Scientist: The target is small ribosomal subunit protein bS20, from the PVC group.

Target sequence: MPNLKGAKKRMRSSLRKREQNKGVSSKVKTLRREAMETLESGTDEKRDEVYRAYCSALDRAAKKGVIKKNTASRRKRRMAERIRRVGA

Starting nanobody, numbered sequentially along its chain: DVQLQESGGGLVQAGGSLRLSCAASGSISGSFYAGWWRQAPGKEREFVARIDDDGVTDLADSVKGRFTISIDSAENTLALQMNRLKPEDTAVYYCFALSGKPYWGQGTQVTVSS

A model of the two together, with the target as the first chain:
Amino acid sequence: MPNLKGAKKRMRSSLRKREQNKGVSSKVKTLRREAMETLESGTDEKRDEVYRAYCSALDRAAKKGVIKKNTASRRKRRMAERIRRVGA
Amino acid sequence: DVQLQESGGGLVQAGGSLRLSCAASGSISGSFYAGWWRQAPGKEREFVARIDDDGVTDLADSVKGRFTISIDSAENTLALQMNRLKPEDTAVYYCFALSGKPYWGQGTQVTVSS
């Protein structure tokens, strides 16, 4: 029974999972930086756009265990507060 | 309102260290962030370092490993420890804080000679 196709699939799946976890952490870091930048300069529309992307990245990171759920919730809450205070 | 005053700038030889401080009238803790930006002559102001109320720090790639940012909540001050300084770090350094509204200091000159 030739398992070459199955072995290649399993290898690609393992590499993809590792790359996804690395990408999850990197995406959270990038979007946090972008969110902070919109607080200094940016429109309300841009702030809201980046905030939603940041929250999505945090939720994904918590689901994959890259960060704790409580950390993700606190960071979402804190970023929302910063955005509201800039707009006030 | 918050007023920010930088100190600790000066002239230093390449490889040396400086510690900048930013004193705030009012609180810079809570749901906010604070940081440092710098501007060299003829260039646009650029991000250097940021620390937020979650204690998460972020540093520009050009200063990672050399600069450290911290907050002393008891003294209401923001600090930037600058090690292994290079001539290209020469700039006016501005303290920045977001606490309801954005606030900027007047700047302190850092000059690194070779």

Every structure here is modelled, and every verdict on binding is a prediction from those models rather than a measurement.

The first trial is Y33Q/D58Y, in CDR1 and CDR2. How does it fare?

Colleague: It is a large predicted loss. In the starting binder, Tyr33 lies against the target's Met36 and Glu40 and hydrogen-bonds to that glutamate, while Asp58 forms a salt bridge with target Arg33. The replacements remove a ring at one site and a charge at the other. The variant has no reliable placement, and either could be responsible.

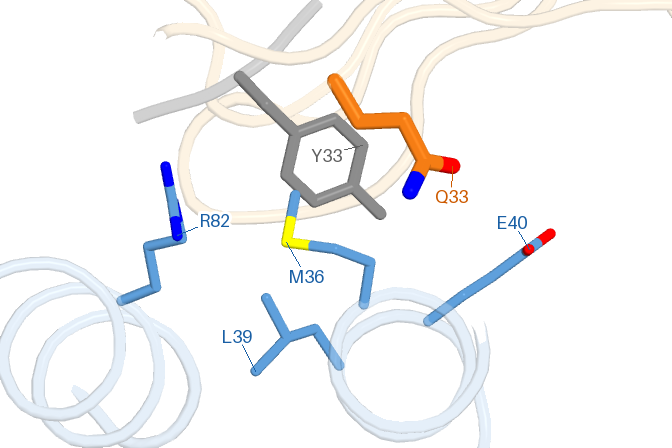
Y33Q near target Met36, Leu39, Glu40 and Arg82, with the old side chain in gray, the new one in orange and target residues in blue. Throughout, dashed lines are the polar contacts of just the one model drawn; only those that persist from model to model count as bonds in the text.

Scientist: What about V56W, in CDR2?

Colleague: That is a poorer predicted binder. The binder's Val56 rests against target Arg32. Tryptophan may be too bulky for that spot, though the model cannot say with confidence where it goes.

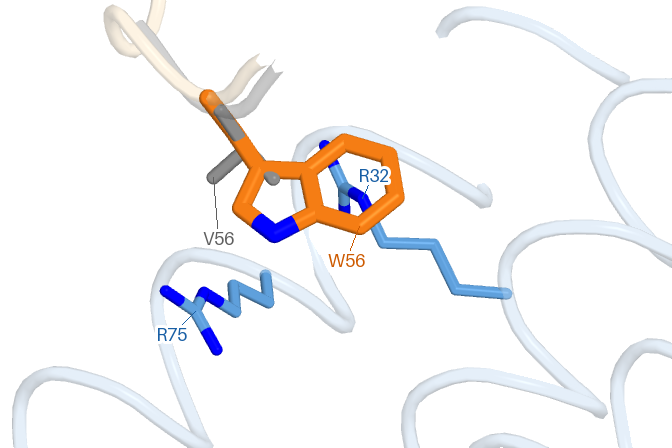
V56W with target Arg32 and Arg75.

Scientist: And D52I, in the same loop?

Colleague: It comes out far behind in the prediction. Binder Asp52 pairs with the target's Arg32 and touches its Met36. Isoleucine could suit a methionine but offers no charge to an arginine, so the missing salt bridge is a likely cause. No dependable complex emerges to confirm that.

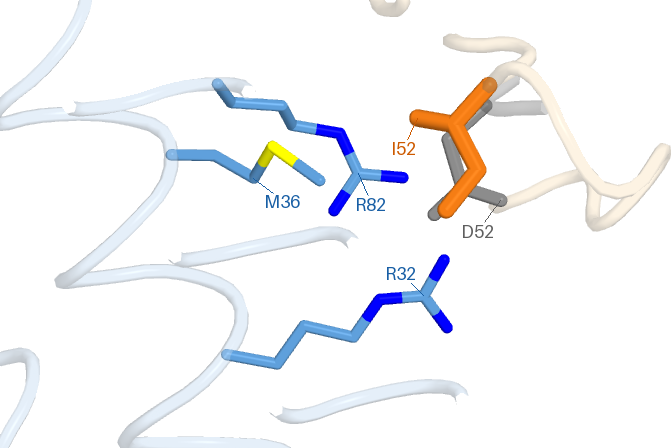
D52I with target Arg32, Met36 and Arg82.

Scientist: What does R50W do, at the start of CDR2?

Colleague: The modelled interface deteriorates. Binder Arg50 lies against target Met36, and a rigid indole may not fit where the long, flexible arginine does. The tryptophan's own contacts are uncertain.

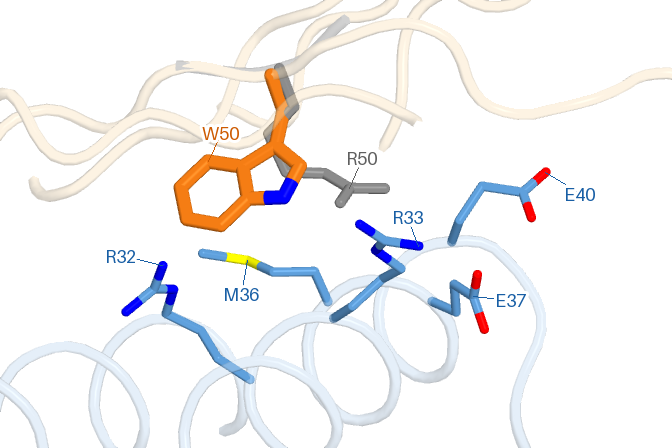
R50W among target Arg32, Arg33, Met36, Glu37 and Glu40.

Scientist: The next trial pairs two replacements, Y33E/D54S.

Colleague: Together they are predicted to be strongly deleterious. Binder Asp54, in CDR2, makes salt bridges with the target's Arg32, Arg74, Arg78 and Arg82, which neutral serine cannot do. Glutamate at binder position 33 also removes the ring and would put a negative charge near target Glu40. Both are plausible costs, but the variant finds no convincing position, and their shares are unknown.

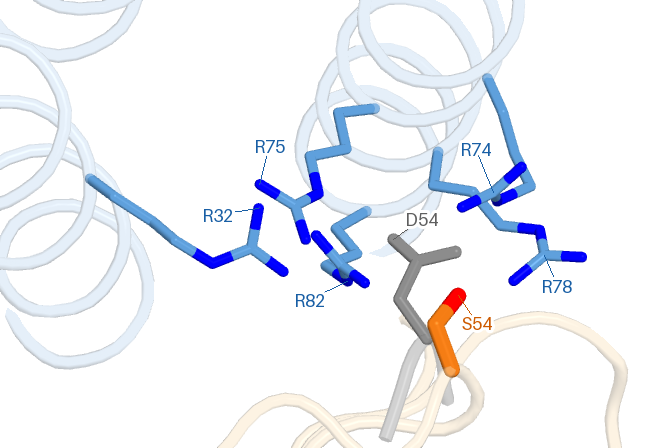
D54S, with the variant laid onto the earlier design's pose, beside target Arg32, Arg74, Arg75, Arg78 and Arg82.

Scientist: The starting design is still the incumbent, then. How does F32W/P102V, in CDR1 and CDR3, compare?

Colleague: It is a better predicted binder and becomes the incumbent. The direct contacts explain little: binder residue 32 only grazes target Arg82 before and after, and Val102 brushes target Leu39 and Glu40, where proline had no lasting contact.

More happens nearby. Binder Ser29 gains backbone and side-chain hydrogen bonds to target Arg85, and binder Ser31 settles against target Arg78. Meanwhile, the binder's Asp52 leaves target Met36, and its Asp54 loses the bridges to target Arg32 and Arg82. The loops may be seated differently, but this trial cannot say which replacement does it.

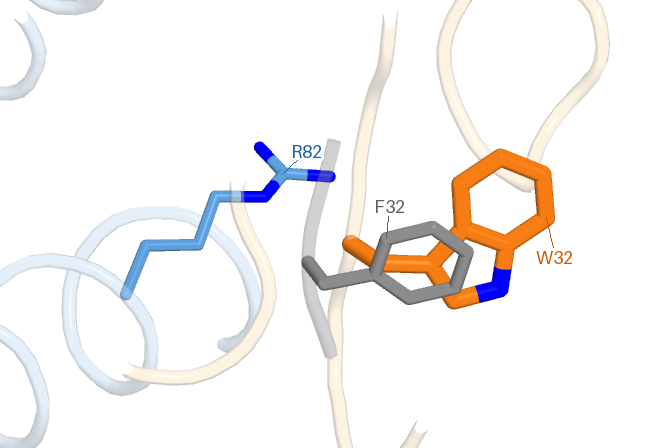
F32W beside target Arg82.

Scientist: With both carried forward, what comes of F96A/G100S in CDR3?

Colleague: The pair is predicted to be about neutral, so the incumbent stays. Binder Phe96 leans on target Glu40, a contact alanine does not keep. Binder Gly100 skims target Arg85 and Val86, and serine skims only the arginine.

Elsewhere, the backbone of binder Ser31 trades a hydrogen bond to target Glu81 for one to Arg85. The binder's Trp37 and Asp52 gain packing against target Glu40 and Met36, respectively, while its Ser29 and Tyr33 lose hydrogen bonds to target Arg85 and the Met36 backbone. These changes may roughly cancel.

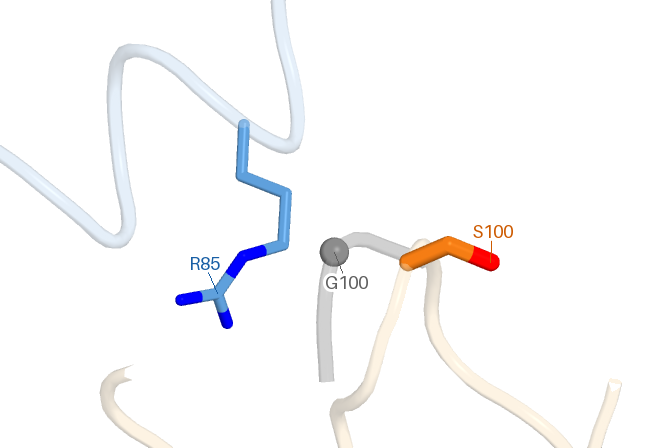
G100S beside target Arg85.

Scientist: Back in CDR2, what about D54E?

Colleague: That is a predicted gain, and Glu54 joins Trp32 and Val102 in the incumbent. Like the aspartate, it bridges to target Arg74 and Arg78 and lies against the latter. The new contact is elsewhere, a backbone hydrogen bond from binder Ser31 to target Arg82. Perhaps the extra methylene lets the acid keep its partners while CDR1 settles more comfortably.

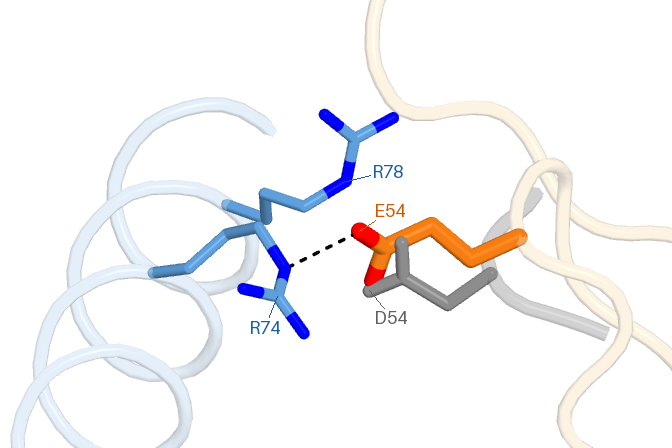
D54E with target Arg74 and Arg78.

Scientist: And E54G at that same position?

Colleague: The modelled interface deteriorates sharply. Glycine keeps none of the glutamate's contacts with target Arg74 and Arg78. In CDR1, binder Ser29 loses a hydrogen bond to target Arg85, and binder Ser31 loses its packing against target Arg78 and its backbone bond to Glu81. An acid at position 54 seems to anchor more than its own loop, which also fits the earlier variant with serine.

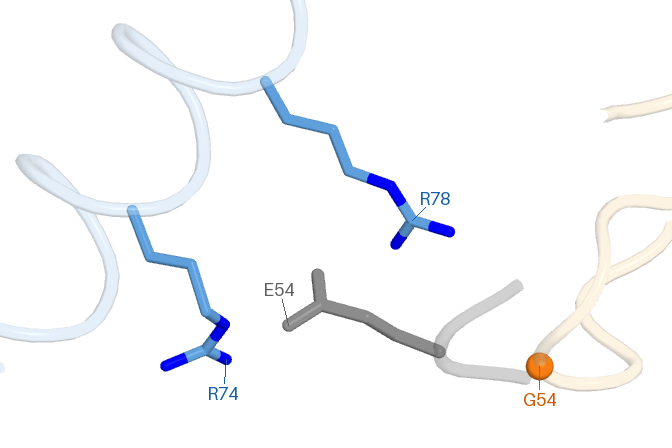
E54G with target Arg74 and Arg78.

Scientist: How does Y33F/D52Y do?

Colleague: It is a much poorer predicted binder, with no trustworthy placement. In the incumbent, Tyr33 packs against target Met36, Glu40 and Arg82 and hydrogen-bonds to Glu40 and the Met36 backbone. Binder Asp52 now bridges to target Arg32 and Arg82. Phenylalanine lacks the hydroxyl, and tyrosine at 52 trades charge for bulk, so either might account for the loss.

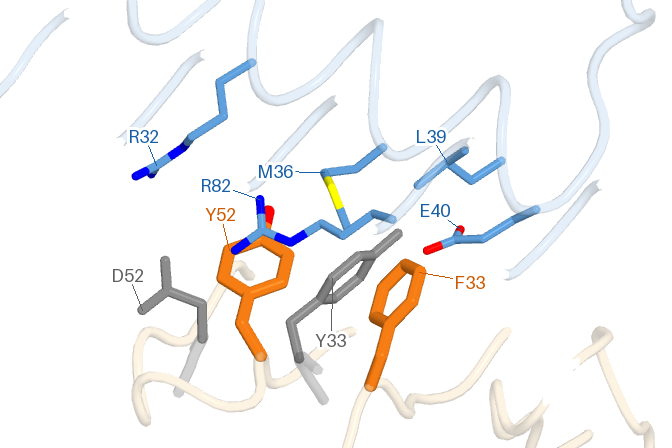
Y33F/D52Y with target Arg32, Met36, Leu39, Glu40 and Arg82.

Scientist: What is the prediction for Y33I/D53E?

Colleague: A large predicted loss. Isoleucine cannot make the side-chain hydrogen bonds of binder Tyr33. Binder Asp53, in CDR2, pairs with target Arg78, and glutamate keeps that charge at a longer reach. That looks like the milder replacement, but with both made together and no settled complex, it cannot be called harmless.

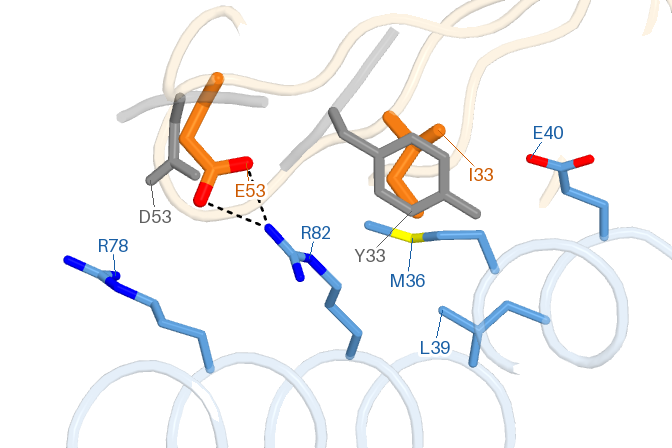
Y33I/D53E with target Met36, Leu39, Glu40, Arg78 and Arg82.

Scientist: Next is S31Y/Y33L, both in CDR1.

Colleague: This variant falls far behind in the prediction. Binder Ser31 nestles against target Arg78 and Arg82, with backbone hydrogen bonds to Glu81 and Arg82 and a side-chain bond to Glu81. Tyrosine could crowd that close approach, while leucine at 33 gives up the ring and hydroxyl. Both ideas rest on the old contacts, since the new ones are unresolved.

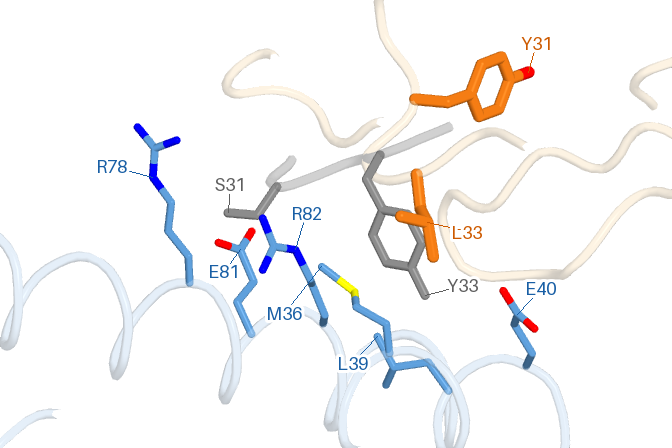
S31Y/Y33L with target Met36, Leu39, Glu40, Arg78, Glu81 and Arg82.

Scientist: What happens with W32M?

Colleague: It is predicted to be strongly deleterious, and the binder is no longer placed with confidence. Its Trp32 has only a glancing contact with target Arg82, so direct contacts do not explain this. The large indole may support the shape of CDR1 in a way flexible methionine cannot.

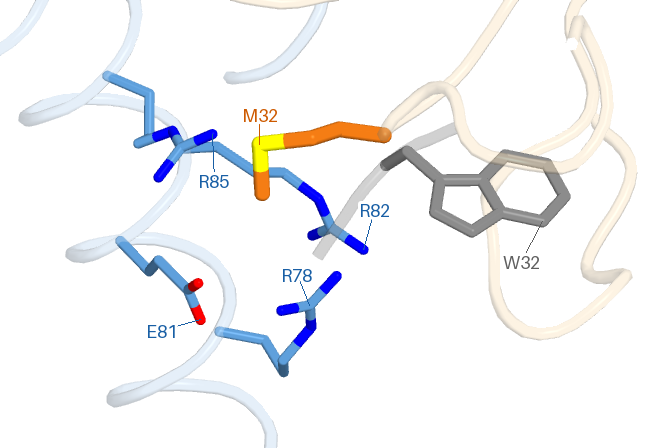
W32M with target Arg78, Glu81, Arg82 and Arg85.

Scientist: And the charge reversal R50E?

Colleague: That gives a much poorer predicted binder. In the incumbent, Arg50 sits near the like charge of target Arg33, but it also lies against target Met36 and forms a salt bridge with Glu40. Glutamate would relieve one repulsion while turning that bridge into another. The variant's geometry is uncertain, but the outcome suggests that an arginine-rich target does not welcome acids everywhere.

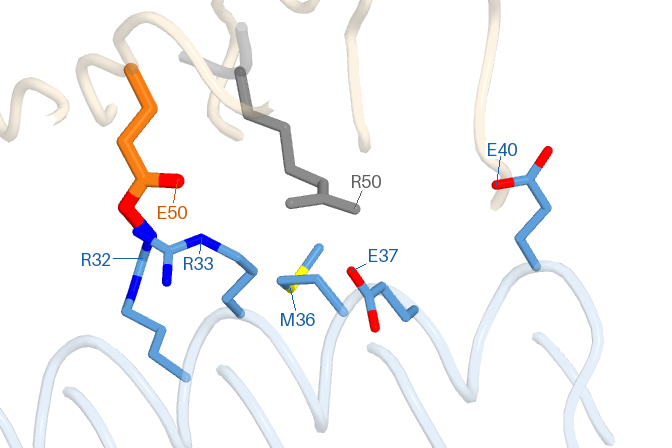
R50E among target Arg32, Arg33, Met36, Glu37 and Glu40.

Scientist: Where does D53R/D58P, both in CDR2, come out?

Colleague: Far behind the incumbent in the prediction. The binder's Asp53 and Asp58 pair with target Arg78 and Arg33, respectively. Arginine at 53 would face a like charge, and proline at 58 removes an acid while constraining the backbone. The model settles on no arrangement, and either replacement could be costly.

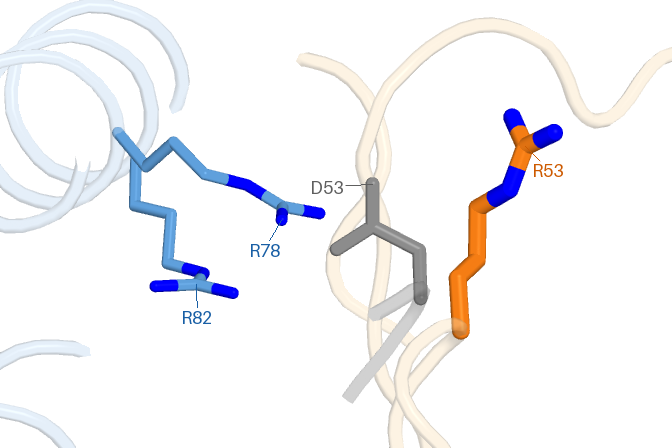
D53R with target Arg78 and Arg82.

Scientist: What does Y33H do by itself?

Colleague: The modelled interface deteriorates greatly. Histidine still packs against target Met36 and Glu40, keeps the hydrogen bond to Glu40 and adds contact with Leu39. It lacks the tyrosine's bond to the Met36 backbone and its packing against target Arg82.

Although binder Trp37 gains contact with target Glu40, binder Ser29 loses a hydrogen bond to target Arg85, and binder Ser31 loses its backbone bonds to target Glu81 and Arg82. Tyrosine's full reach, ring plus hydroxyl, may be what holds CDR1 in place.

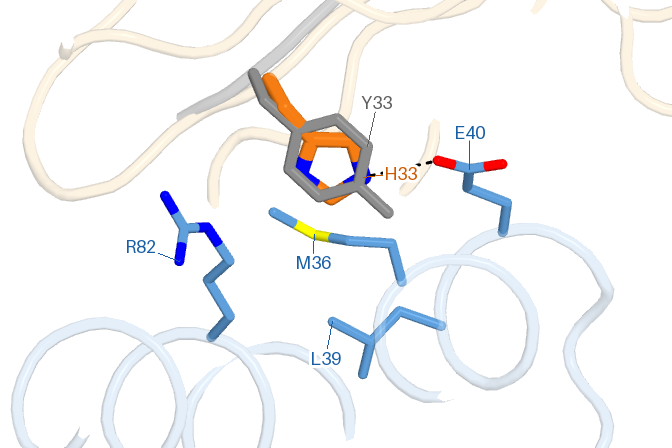
Y33H with target Met36, Leu39, Glu40 and Arg82.

Scientist: How about R50V/D53E?

Colleague: The predicted loss is large, and no clear binding arrangement appears. Valine is short and uncharged, so it cannot reproduce the bridge from binder Arg50 to target Glu40. Lengthening binder Asp53 might also disturb its pairing with target Arg78, but the effects cannot be separated.

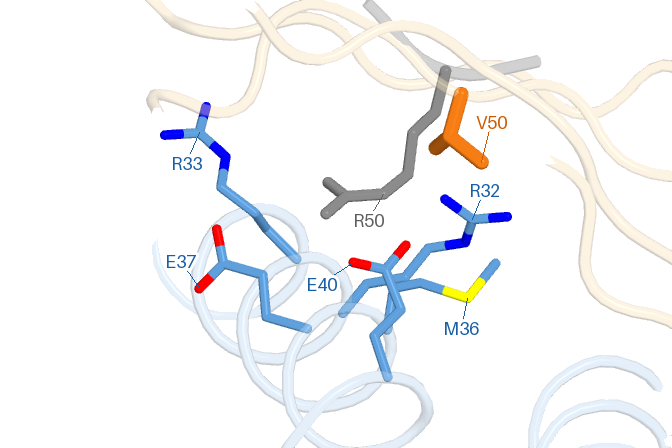
R50V among target Arg32, Arg33, Met36, Glu37 and Glu40.

Scientist: And R50L alone?

Colleague: It is predicted to be strongly deleterious, with its contacts left uncertain. Leucine could in principle lie against target Met36 as the arginine does, but it cannot pair with target Glu40. Taken with the tryptophan, glutamate and valine variants, this suggests that the position favors arginine's combination of reach and positive charge.

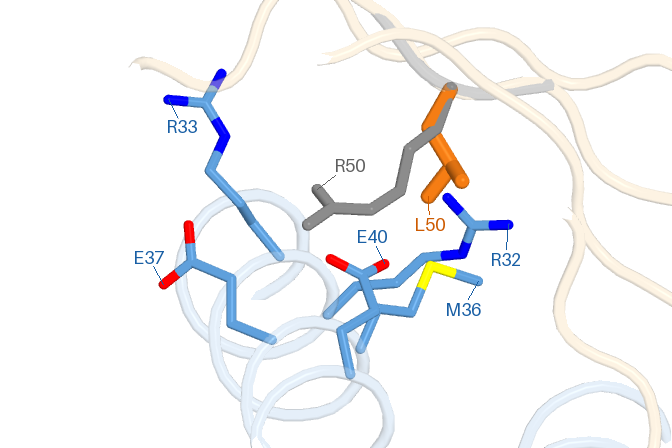
R50L, with the variant laid onto the earlier design's pose, among target Arg32, Arg33, Met36, Glu37 and Glu40.

Scientist: What about W32F, which restores the starting residue in CDR1?

Colleague: That is a much poorer predicted binder. Phenylalanine does not keep even the tryptophan's light touch on target Arg82. Binder Ser29 also loses a hydrogen bond to target Arg85, and binder Ser31 its backbone bonds to target Glu81 and Arg82. With Glu54 and Val102 still present, this isolates a role for Trp32, probably in positioning its neighbors. What Val102 contributes alone remains unknown.

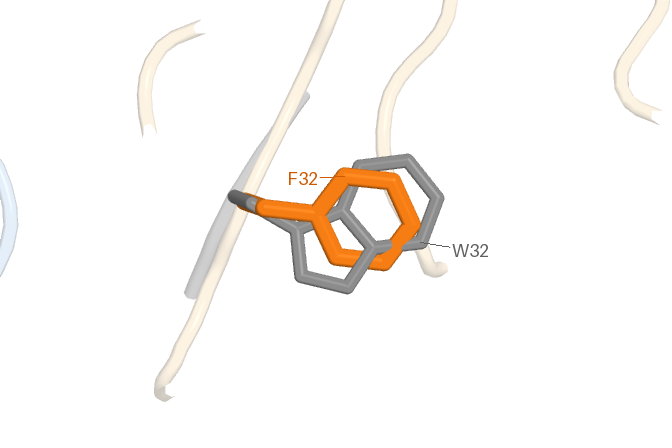
W32F, with no target residue close enough to be drawn.

Scientist: Which design is best overall?

Colleague: The incumbent carrying F32W/D54E/P102V. It comes out far ahead of the start in the prediction, with moderate confidence in its modelled interface.

Final sequence: DVQLQESGGGLVQAGGSLRLSCAASGSISGSWYAGWWRQAPGKEREFVARIDDEGVTDLADSVKGRFTISIDSAENTLALQMNRLKPEDTAVYYCFALSGKVYWGQGTQVTVSS

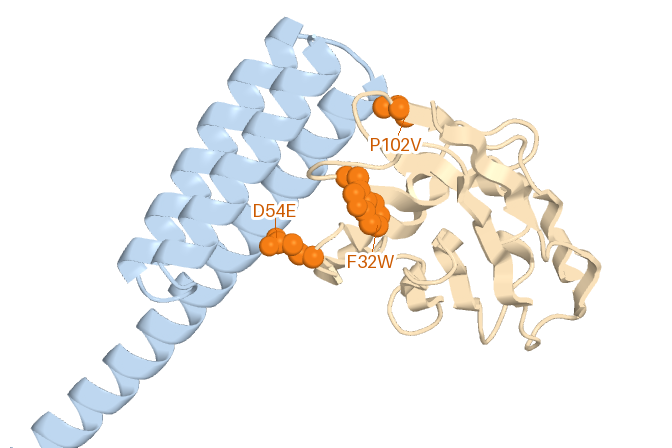
The whole final complex, with the target in pale blue, the binder in pale orange and the F32W/D54E/P102V side chains as orange spheres.

Scientist: So what does this target want from a binder?

Colleague: The predictions favor acids in CDR2 facing the arginines on the target's helices. Binder Asp52 pairs with target Arg32 and Arg82, Asp53 with Arg78, Glu54 with Arg74 and Arg78, and Asp58 with Arg33. Single replacements support the acids at 52 and 54, with glutamate preferred at 54, while the evidence at 53 and 58 comes only from paired replacements.

Against target Met36 and Glu40, they favor tyrosine at binder position 33 and a long, positive arginine at 50. Tryptophan at 32 appears to help the binder's small, polar Ser29 and Ser31 hydrogen-bond along target Glu81, Arg82 and Arg85. In CDR3, Leu98 supplies hydrophobic contact with target Leu39 and Val86, though no trial tests it, and positions 96 and 100 tolerate the one pair tried.

The predictions argue against removing the CDR2 acids, adding bulk at 56, shrinking Trp32, replacing Tyr33, or making position 50 acidic or hydrophobic.